Mutating a nanobody against a bacterial SCP orthologue domain

The surface covered by this nanobody lay mainly along the strands of an SCP orthologue domain-containing protein from the Terrabacteria group. It offered exposed backbone, two neighboring prolines in a loop, and both acidic and basic side chains, with a helix to one side.

Target sequence: MARAKIPDEVGGPATRAAVAGGADRETTATAVRYLLQLLAERAPGNTVEVRVPPFGAVQCIPGPRHTRGTPPNVIETDAATWLSLASGGTTWEEGVASGRIHASGQRASLEGLVPLRY

Starting nanobody: EVQLLESGGGEVQPGGSLRLSCAASGFTFSKAWMSWYRQAPGKQREWVSVILDSNRPYYAESVKGRFTISRDNAKNTLYLQMSSLRAEDTAVYYCARDDGFFFVGGEESWGQGTLVTVKP

Modelled complex:
């Protein structure tokens, strides 16, 4: 079943609540997914896959189309780290240095794309 | 057509163990995110665990240290090893398949469920 886009009037408040702390699981899931949606809208493309399990993933960032034999570019992190990156609580460099972000591939970076405006 | 068939549920004493299985067909199992969810009577379905195509597992806080998710790509089978079971773990457990792309073209598929009862 395909999922619908999250409207700003739902995603914005969920994000603000989740970033503030203490949000329930449903609110956190909405925030994570909304922020992934905003990332994909800000940097549309299929070059990098950003994964925030268990809530979801998006492809983003313009670049060459996947060619045969080219390794995928993957960024994987947990919800808390994703919320912190997206809100500006953690820079991309700090997140990678901390070991909380698993980045694989030459183009697997969100530098300059976070924080997001929500 | 995607099919997900759970098995291994049953009755168990508190502190006991069970292993759930989910036989999968109709998709490329090795490339899917595979999840377990559960639904207790009168409650909403809640996420329990996911294992990504990278074989990296993630868990809900309520089950960390007690449950282990795993996959066997050769057998197209997902597992959940449950130990130190508690009364609050009583629920119908569902296997779920996800393609990882929840916005555009993303899809979820669900099994029929298997009942786990932890008797007092």
């Amino acid at each position: 079943m395909a999922r619908a886009k999250i409207p700003d009037e739902v995603g914005g408040p969920a994000t603000r609540a989740a970033v503030a702390g203490g949000a329930d699981r449903e609110t956190t899931a909405t925030a994570v997914r909304y922020l992934l949606q905003l990332l994909a809208e800000r940097a549309p493309g299929n070059t990098v896959e950003v994964r925030v399990p268990p809530f979801g993933a998006v492809q983003c960032i313009p670049g060459p189309r996947h060619t045969r034999g080219t390794p995928p570019n993957v960024i994987e992190t947990d919800a808390a780290t994703w919320l912190s990156l997206a809100s500006g609580g953690t820079t991309w460099e700090e997140g990678v240095a901390s070991g909380r972000i698993h980045a694989s591939g030459q183009r697997a970076s969100l530098e300059g794309l976070v924080p997001l405006r929500y | 057509e995607v099919q997900l068939l759970e098995s291994g549920g049953g009755e168990v004493q508190p502190g006991g163990s069970l292993r759930l299985s989910c036989a999968a067909s109709g998709f490329t199992f090795s490339k899917a995110w595979m999840s377990w969810y559960r639904q207790a009577p009168g409650k909403q379905r809640e996420w329990v665990s996911v294992i990504l195509d990278s074989n990296r597992p993630y868990y809900a806080e309520s089950v960390k240290g007690r449950f282990t998710i795993s996959r066997d790509n050769a057998k197209n089978t997902l597992y959940l090893q449950m130990s130190s079971l508690r009364a609050e773990d009583t629920a119908v457990y569902y296997c779920a398949r996800d393609d990882g792309f929840f916005f555009v073209g993303g899809e979820e598929s669900w099994g029929q469920g298997t009942l786990v009862t932890v008797k007092p």

All structures and outcomes here were predicted by computer, and none was tested experimentally. Residues are numbered sequentially along each chain, without an antibody numbering scheme, and belong to the binder unless assigned to the target.

At the start, W33 of CDR1 lay against target R51, P53, G56 and A57, while framework W47 and V50 covered target P54. In CDR2, D53 and R56 formed salt bridges with target R51 and E76, respectively, and L52 and Y58 met target P53 and E76. In CDR3, G100 made a backbone hydrogen bond with target A57, and three phenylalanines spread over strand and helix. Each step was built on the best design so far, called the reference.

Step 1 combined V50M and V104P. V50 rested on target P54, and V104 had no lasting contact. Of the two designs, the better predicted binder was the variant, which became the reference. M50 still covered target P54 and P104 stayed free, so the contacts did not explain the gain.

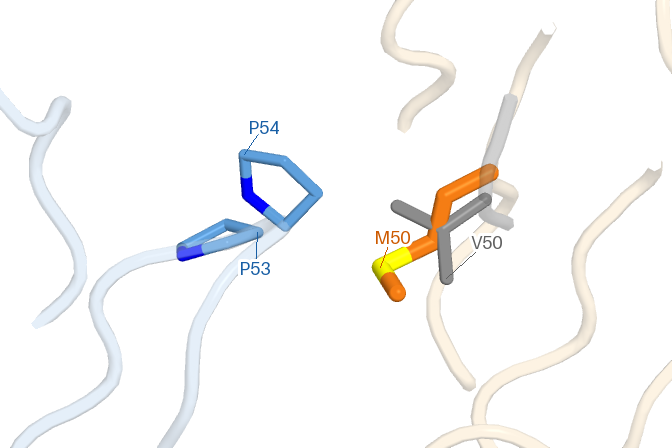
V50M beside target P53 and P54, with the old side chain gray, the new one orange and target residues blue. Dashes in these pictures mark polar contacts in a single prediction; the text follows the consensus of the predictions, so the two can differ.

Step 2 made M50V, F102Y and P104I. M50 touched target P54, F102 now lay on target E49 and A57, and P104 was free. The variant was predicted to engage the target less strongly than the reference. V50 lost hold of the proline and Y102 only grazed the target, suggesting looser packing in this combination.

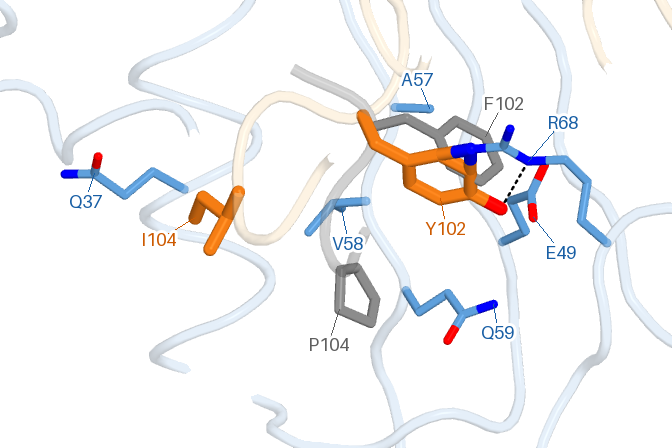
F102Y and P104I with target E49, A57, V58 and Q59.

Step 3 paired M50V, over target P54, with R56K, at the salt bridge to target E76. With these mutations, computed binding stayed about flat, and the reference was retained. V50 covered the proline and K56 kept the bridge, so either positive side chain appeared able to serve the glutamate.

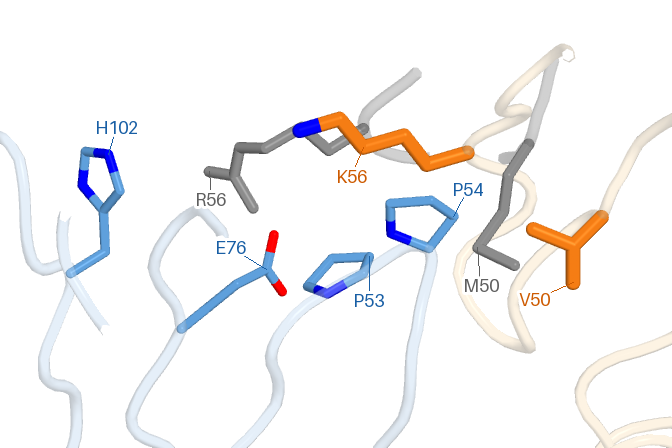
R56K and M50V near target P53, P54, E76 and H102.

Step 4 introduced R56G, F101Y and P104N. R56 paired with target E76, the F101 backbone bonded to target A57, and P104 had no partner. The predicted verdict was a large loss. The variant could not be placed reliably on the target. Glycine cannot supply a salt bridge, a plausible cause, although the other mutations may have contributed.

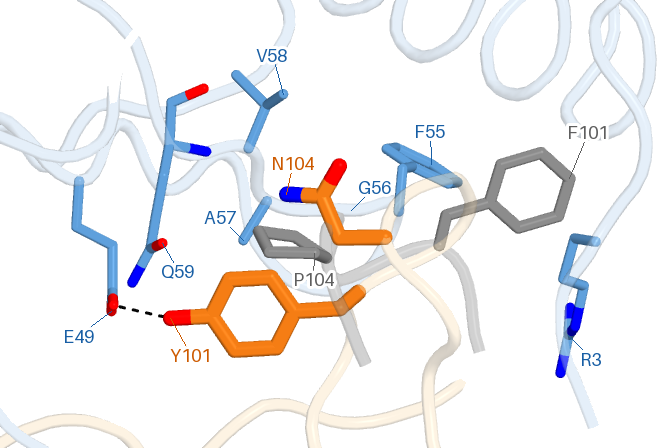
F101Y and P104N with target R3, E49, A57 and Q59.

Step 5 joined S54R, at a position without steady contact, to F102P, whose phenylalanine lay on target E49 and A57. The modelled effect on binding was strongly unfavorable. No dependable complex emerged. Proline removes the aromatic ring and restricts the backbone, which may have distorted CDR3.

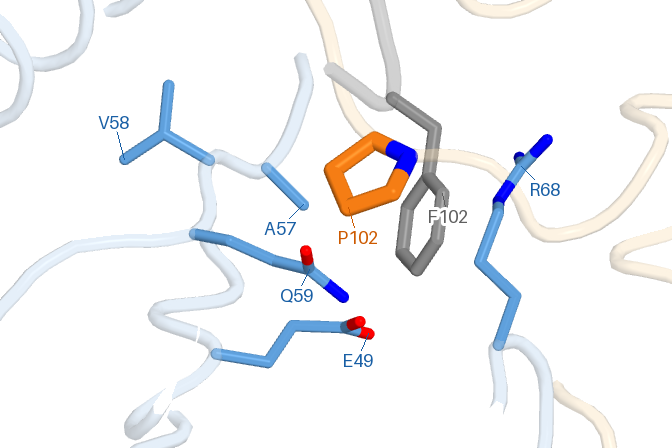
F102P near target E49, A57, V58 and Q59.

Step 6 made L52K and E107M. L52 sat against target P53, and E107 hydrogen-bonded to the backbone of target M1. Carrying both mutations, the binder was predicted to be greatly impaired, and its placement was uncertain. A charged lysine probably suited the nonpolar proline ring poorly, though its effect was not isolated.

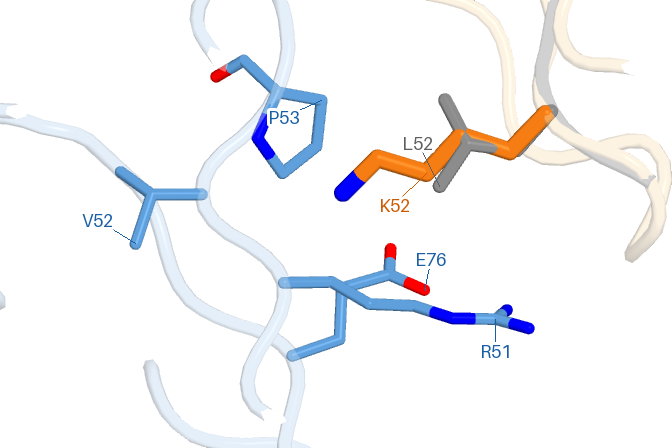
L52K overlaid on the earlier pose, near target R51, P53 and E76.

Step 7 combined F102Y, P104I and E108R. F102 touched target E49 and A57, P104 was free, and E108 formed a salt bridge with target R3. The variant was the better predicted binder and became the reference. R108 gave up the bridge, but Y102 lay against target R3 and made a backbone hydrogen bond with it, while I104 brushed the surface. F101 gained target V58, and F103 gained target L36 and G56, suggesting a better-seated CDR3. Two of these mutations had also appeared in step 2, so their value seemed to depend on the residue at position 50 or 108.

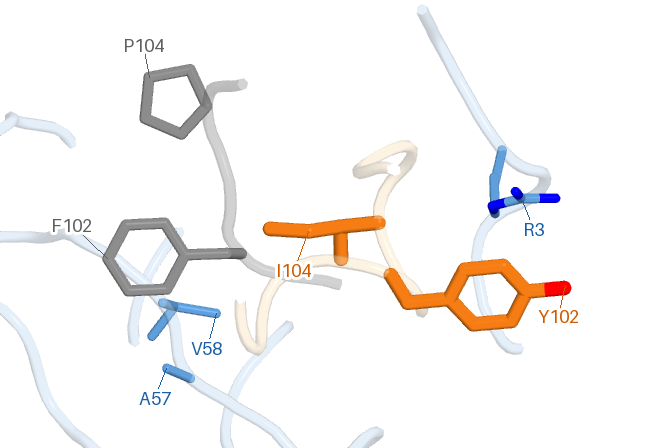
F102Y and P104I near target R3, A57 and V58, with the old binder overlaid on the new pose.

Step 8 made R56L and Y102R. R56 met target E76 and H102, and Y102 met target R3. In the model, the variant engaged the target less strongly than the reference. The binder shifted, L56 scarcely reached target E76, and G100 lost its backbone bond. R102 bridged to target E49 but also approached the positive target R51, so repulsion may have offset the new pairing.

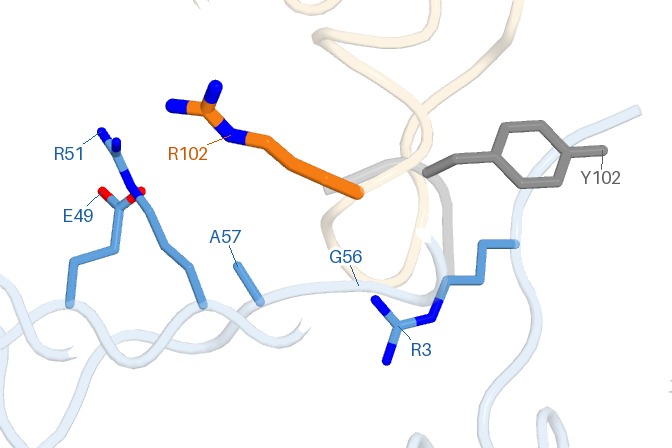
Y102R among target R3, E49, R51 and A57, with the old binder overlaid on the new pose.

Step 9 paired D53A with F101L. D53 bridged to target R51, and F101 spanned target E49, A57, V58 and Q59. Predicted binding fell sharply, and no trustworthy arrangement remained. Losing the charge, the broad ring or both probably removed important anchoring.

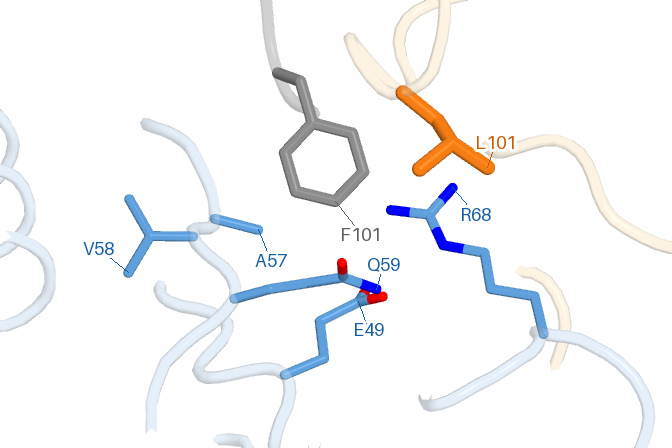
F101L overlaid on the earlier pose, near target E49, A57, V58 and Q59.

Step 10 introduced R56Y, Y58K and E107N. R56 and Y58 both held target E76, Y58 also covered target P53, and E107 was now free. The computed verdict was a heavy loss. The binding position was unresolved, plausibly because two partners of the glutamate had been replaced together.

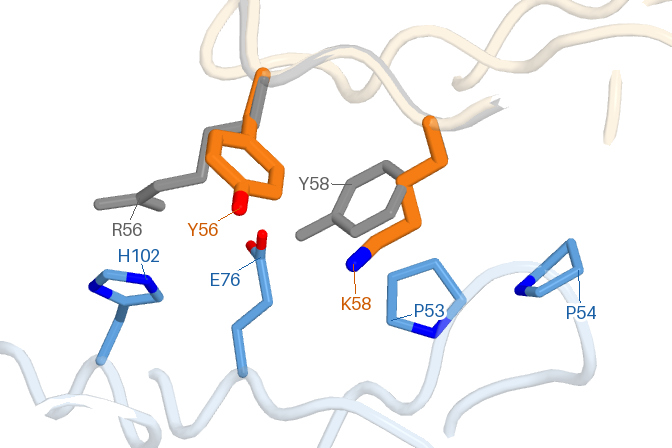
Y58K and R56Y overlaid on the earlier pose, near target P53, E76 and H102.

Step 11 made D53E, D98E and F101L. D53 paired with target R51, D98 had no steady partner, and F101 lay across the target strands. The binding prediction was very unfavorable. E53 preserved the salt bridge, but L101 reached only target E49 and Q59, and G100 and Y102 lost their backbone bonds. This pointed to leucine as a poor substitute for the ring, without proving it.

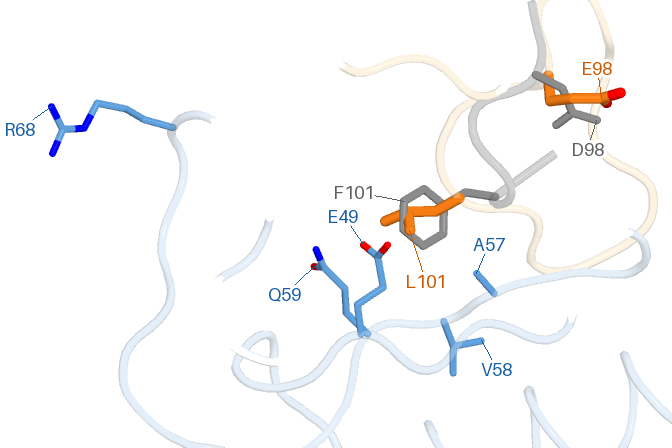
F101L and D98E with target E49, A57, V58 and Q59.

Step 12 combined S54T and G100F. S54 lightly touched target E76, and G100 bonded to the backbone of target A57. The resulting binder was severely impaired in predicted binding. T54 made only faint contacts, the backbone bond disappeared, and F101 lost most of its packing. A bulky residue at position 100 probably kept the loop off the strand.

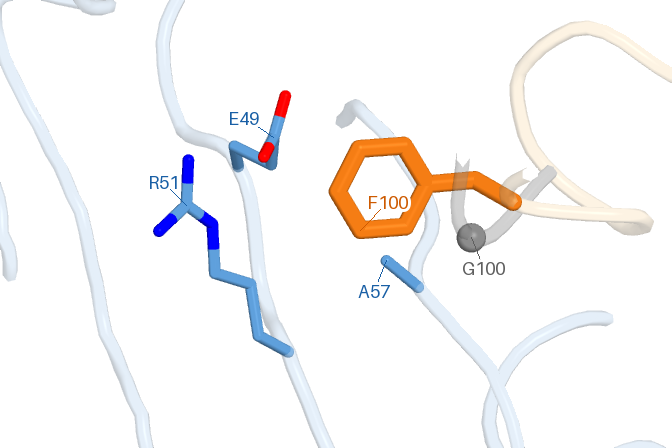
G100F beside target E49, R51 and A57.

Step 13 made W33E, Y58F and F101Y. W33 covered target R51 and A57, Y58 hydrogen-bonded to target E76, and F101 occupied its strand patch. The reference was by far the better predicted binder. The variant had no reliable placement, so the lost indole, the lost hydroxyl and the added hydroxyl all remained possible causes.

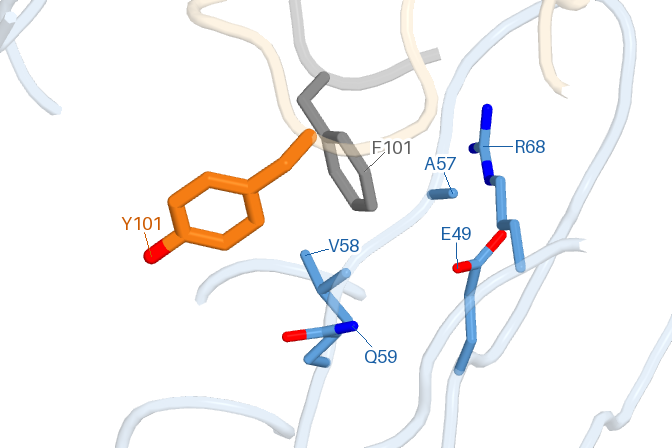
F101Y overlaid on the earlier pose, near target E49, A57, V58 and Q59.

Step 14 paired K31A, at a CDR1 position without steady contact, with M50V, over target P54. The variant was predicted to engage the target more strongly and became the reference. A31 remained free, V50 covered the proline, and W33 gained target P53, while G106 lost a backbone bond to target R3. These small changes did not clearly explain the gain or assign it to either mutation.

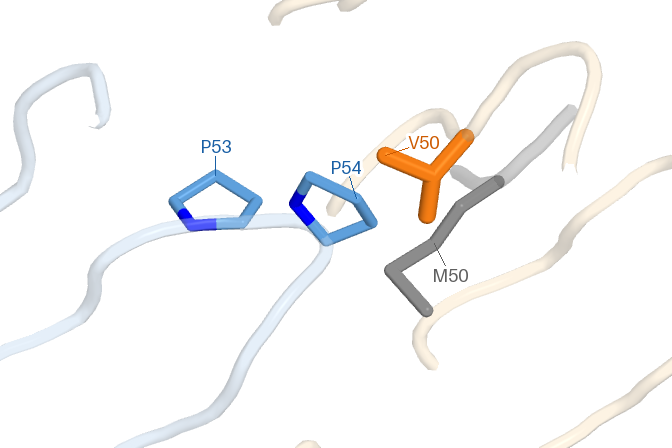
M50V beside target P53 and P54.

Step 15 introduced G100F, F101G and R108I. G100 and F101 held the target strand around A57, while R108 was free. Expected binding dropped steeply. The binder shifted, F100 and G101 merely skimmed target A57, and I108 found no partner. Moving the ring one position earlier apparently could not reproduce its fit.

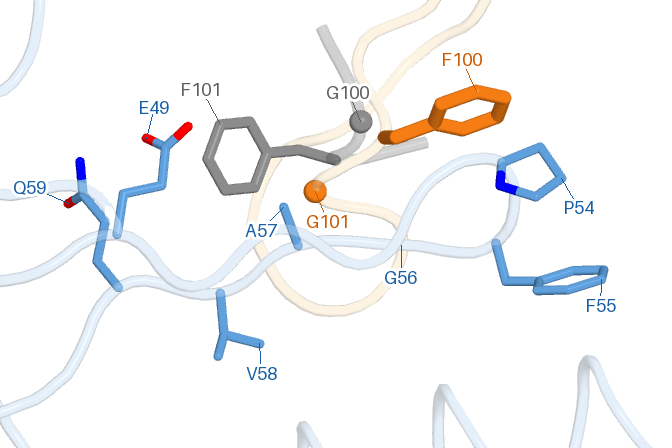
F101G and G100F with target E49, A57, V58 and Q59.

Step 16 made F101L and I104Y. F101 covered target E49, A57, V58 and Q59, and I104 brushed target R3 and A57. The modelled verdict was a large loss. Y104 settled against target R3 and R33, but L101 met only target E49 and R68. As in step 11, leucine seemed unable to hold the middle of the patch.

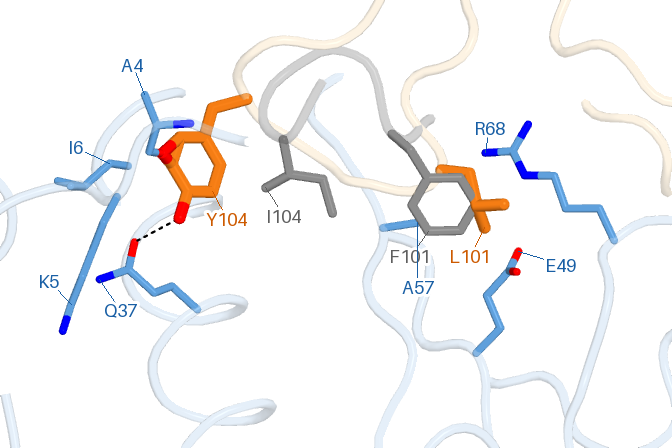
F101L and I104Y with target K5, Q37, E49, A57 and R68.

Step 17 combined V50T, F103P and I104L. V50 covered target P54, F103 lay on target R33 and G56, and I104 made glancing contacts. For binding, the prediction was strongly unfavorable. The binder moved, P103 met target K5 and Q37, T50 hardly reached its proline, and L104 was free. CDR2 also lost packing, suggesting that the disturbance spread across the interface.

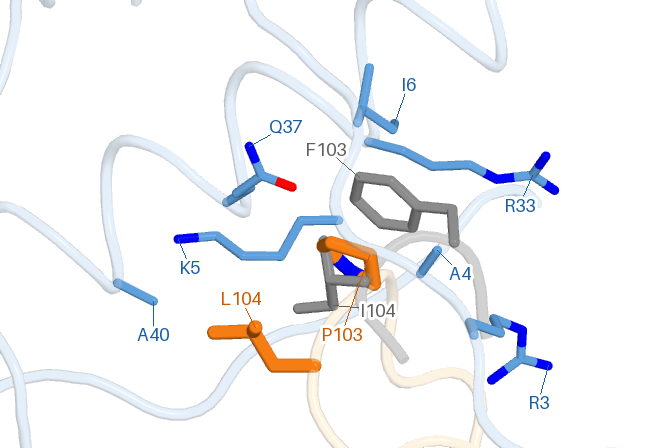
F103P and I104L near target K5, R33 and Q37, with the old binder overlaid on the new pose.

Step 18 paired D53Q, at the bridge to target R51, with G100S, at the backbone bond to target A57. Carrying these, the binder was greatly impaired in computed binding and had no well-defined position. Glutamine lacks the negative charge, and serine permits fewer backbone shapes than glycine; either could have mattered.

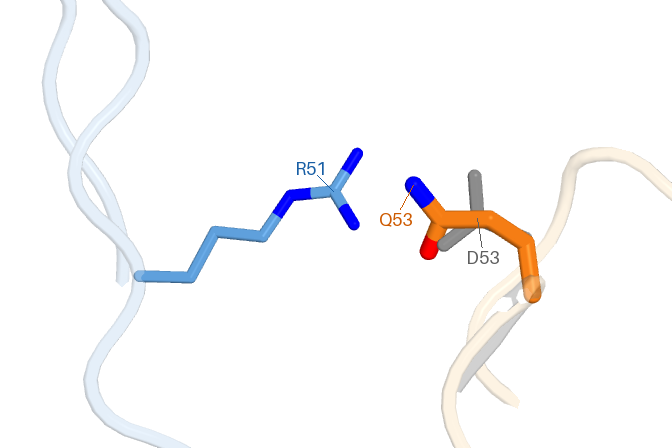
D53Q overlaid on the earlier pose, beside target R51.

Step 19 made S54I and G105P. S54 now hydrogen-bonded to target E76, and G105 grazed target A2 and R3. Of the two designs, the reference was much the better predicted binder. No convincing complex formed, perhaps because isoleucine removed the hydroxyl or proline constrained CDR3.

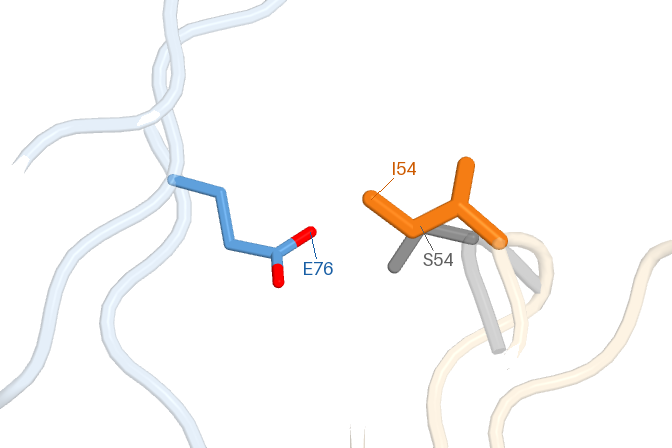
S54I overlaid on the earlier pose, beside target E76.

The best design overall came from step 14 and differed from the start by K31A, F102Y, V104I and E108R. It was predicted to bind far better than the starting nanobody, with moderate confidence in its interface.

Final nanobody: EVQLLESGGGEVQPGGSLRLSCAASGFTFSAAWMSWYRQAPGKQREWVSVILDSNRPYYAESVKGRFTISRDNAKNTLYLQMSSLRAEDTAVYYCARDDGFYFIGGERSWGQGTLVTVKP

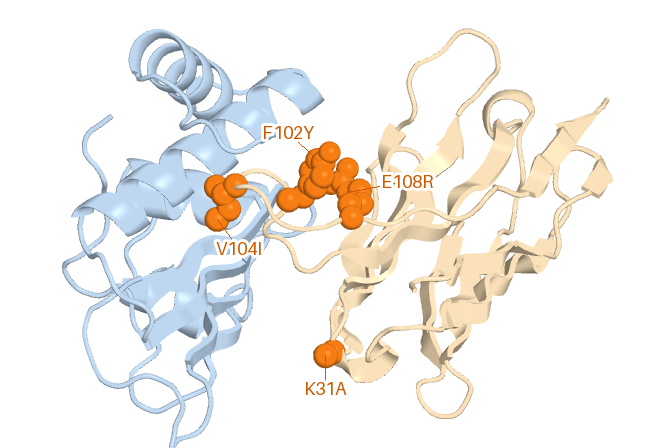
The final complex, with the target pale blue, the binder pale orange and side chains that differ from the start as orange spheres.

The predictions favored glycine at binder position 100, bonded to the backbone of target A57, followed by phenylalanine at 101 across target E49, A57, V58 and Q59, and another at 103 against target R33 and G56. They favored an acid at 53 for target R51 and a positive residue at 56 for target E76, supported by the hydroxyls of S54 and Y58. Aromatic or aliphatic side chains at 33, 47, 50, 52 and 58 covered target P53 and P54.

Because mutations came in groups, these preferences remained inferences. The predictions argued against replacing G100 or F101, removing the CDR2 charges, putting charge over the target prolines, or placing proline at 102, 103 or 105. They favored keeping the central contacts intact while varying positions 31, 50, 102, 104 and 108 in combination.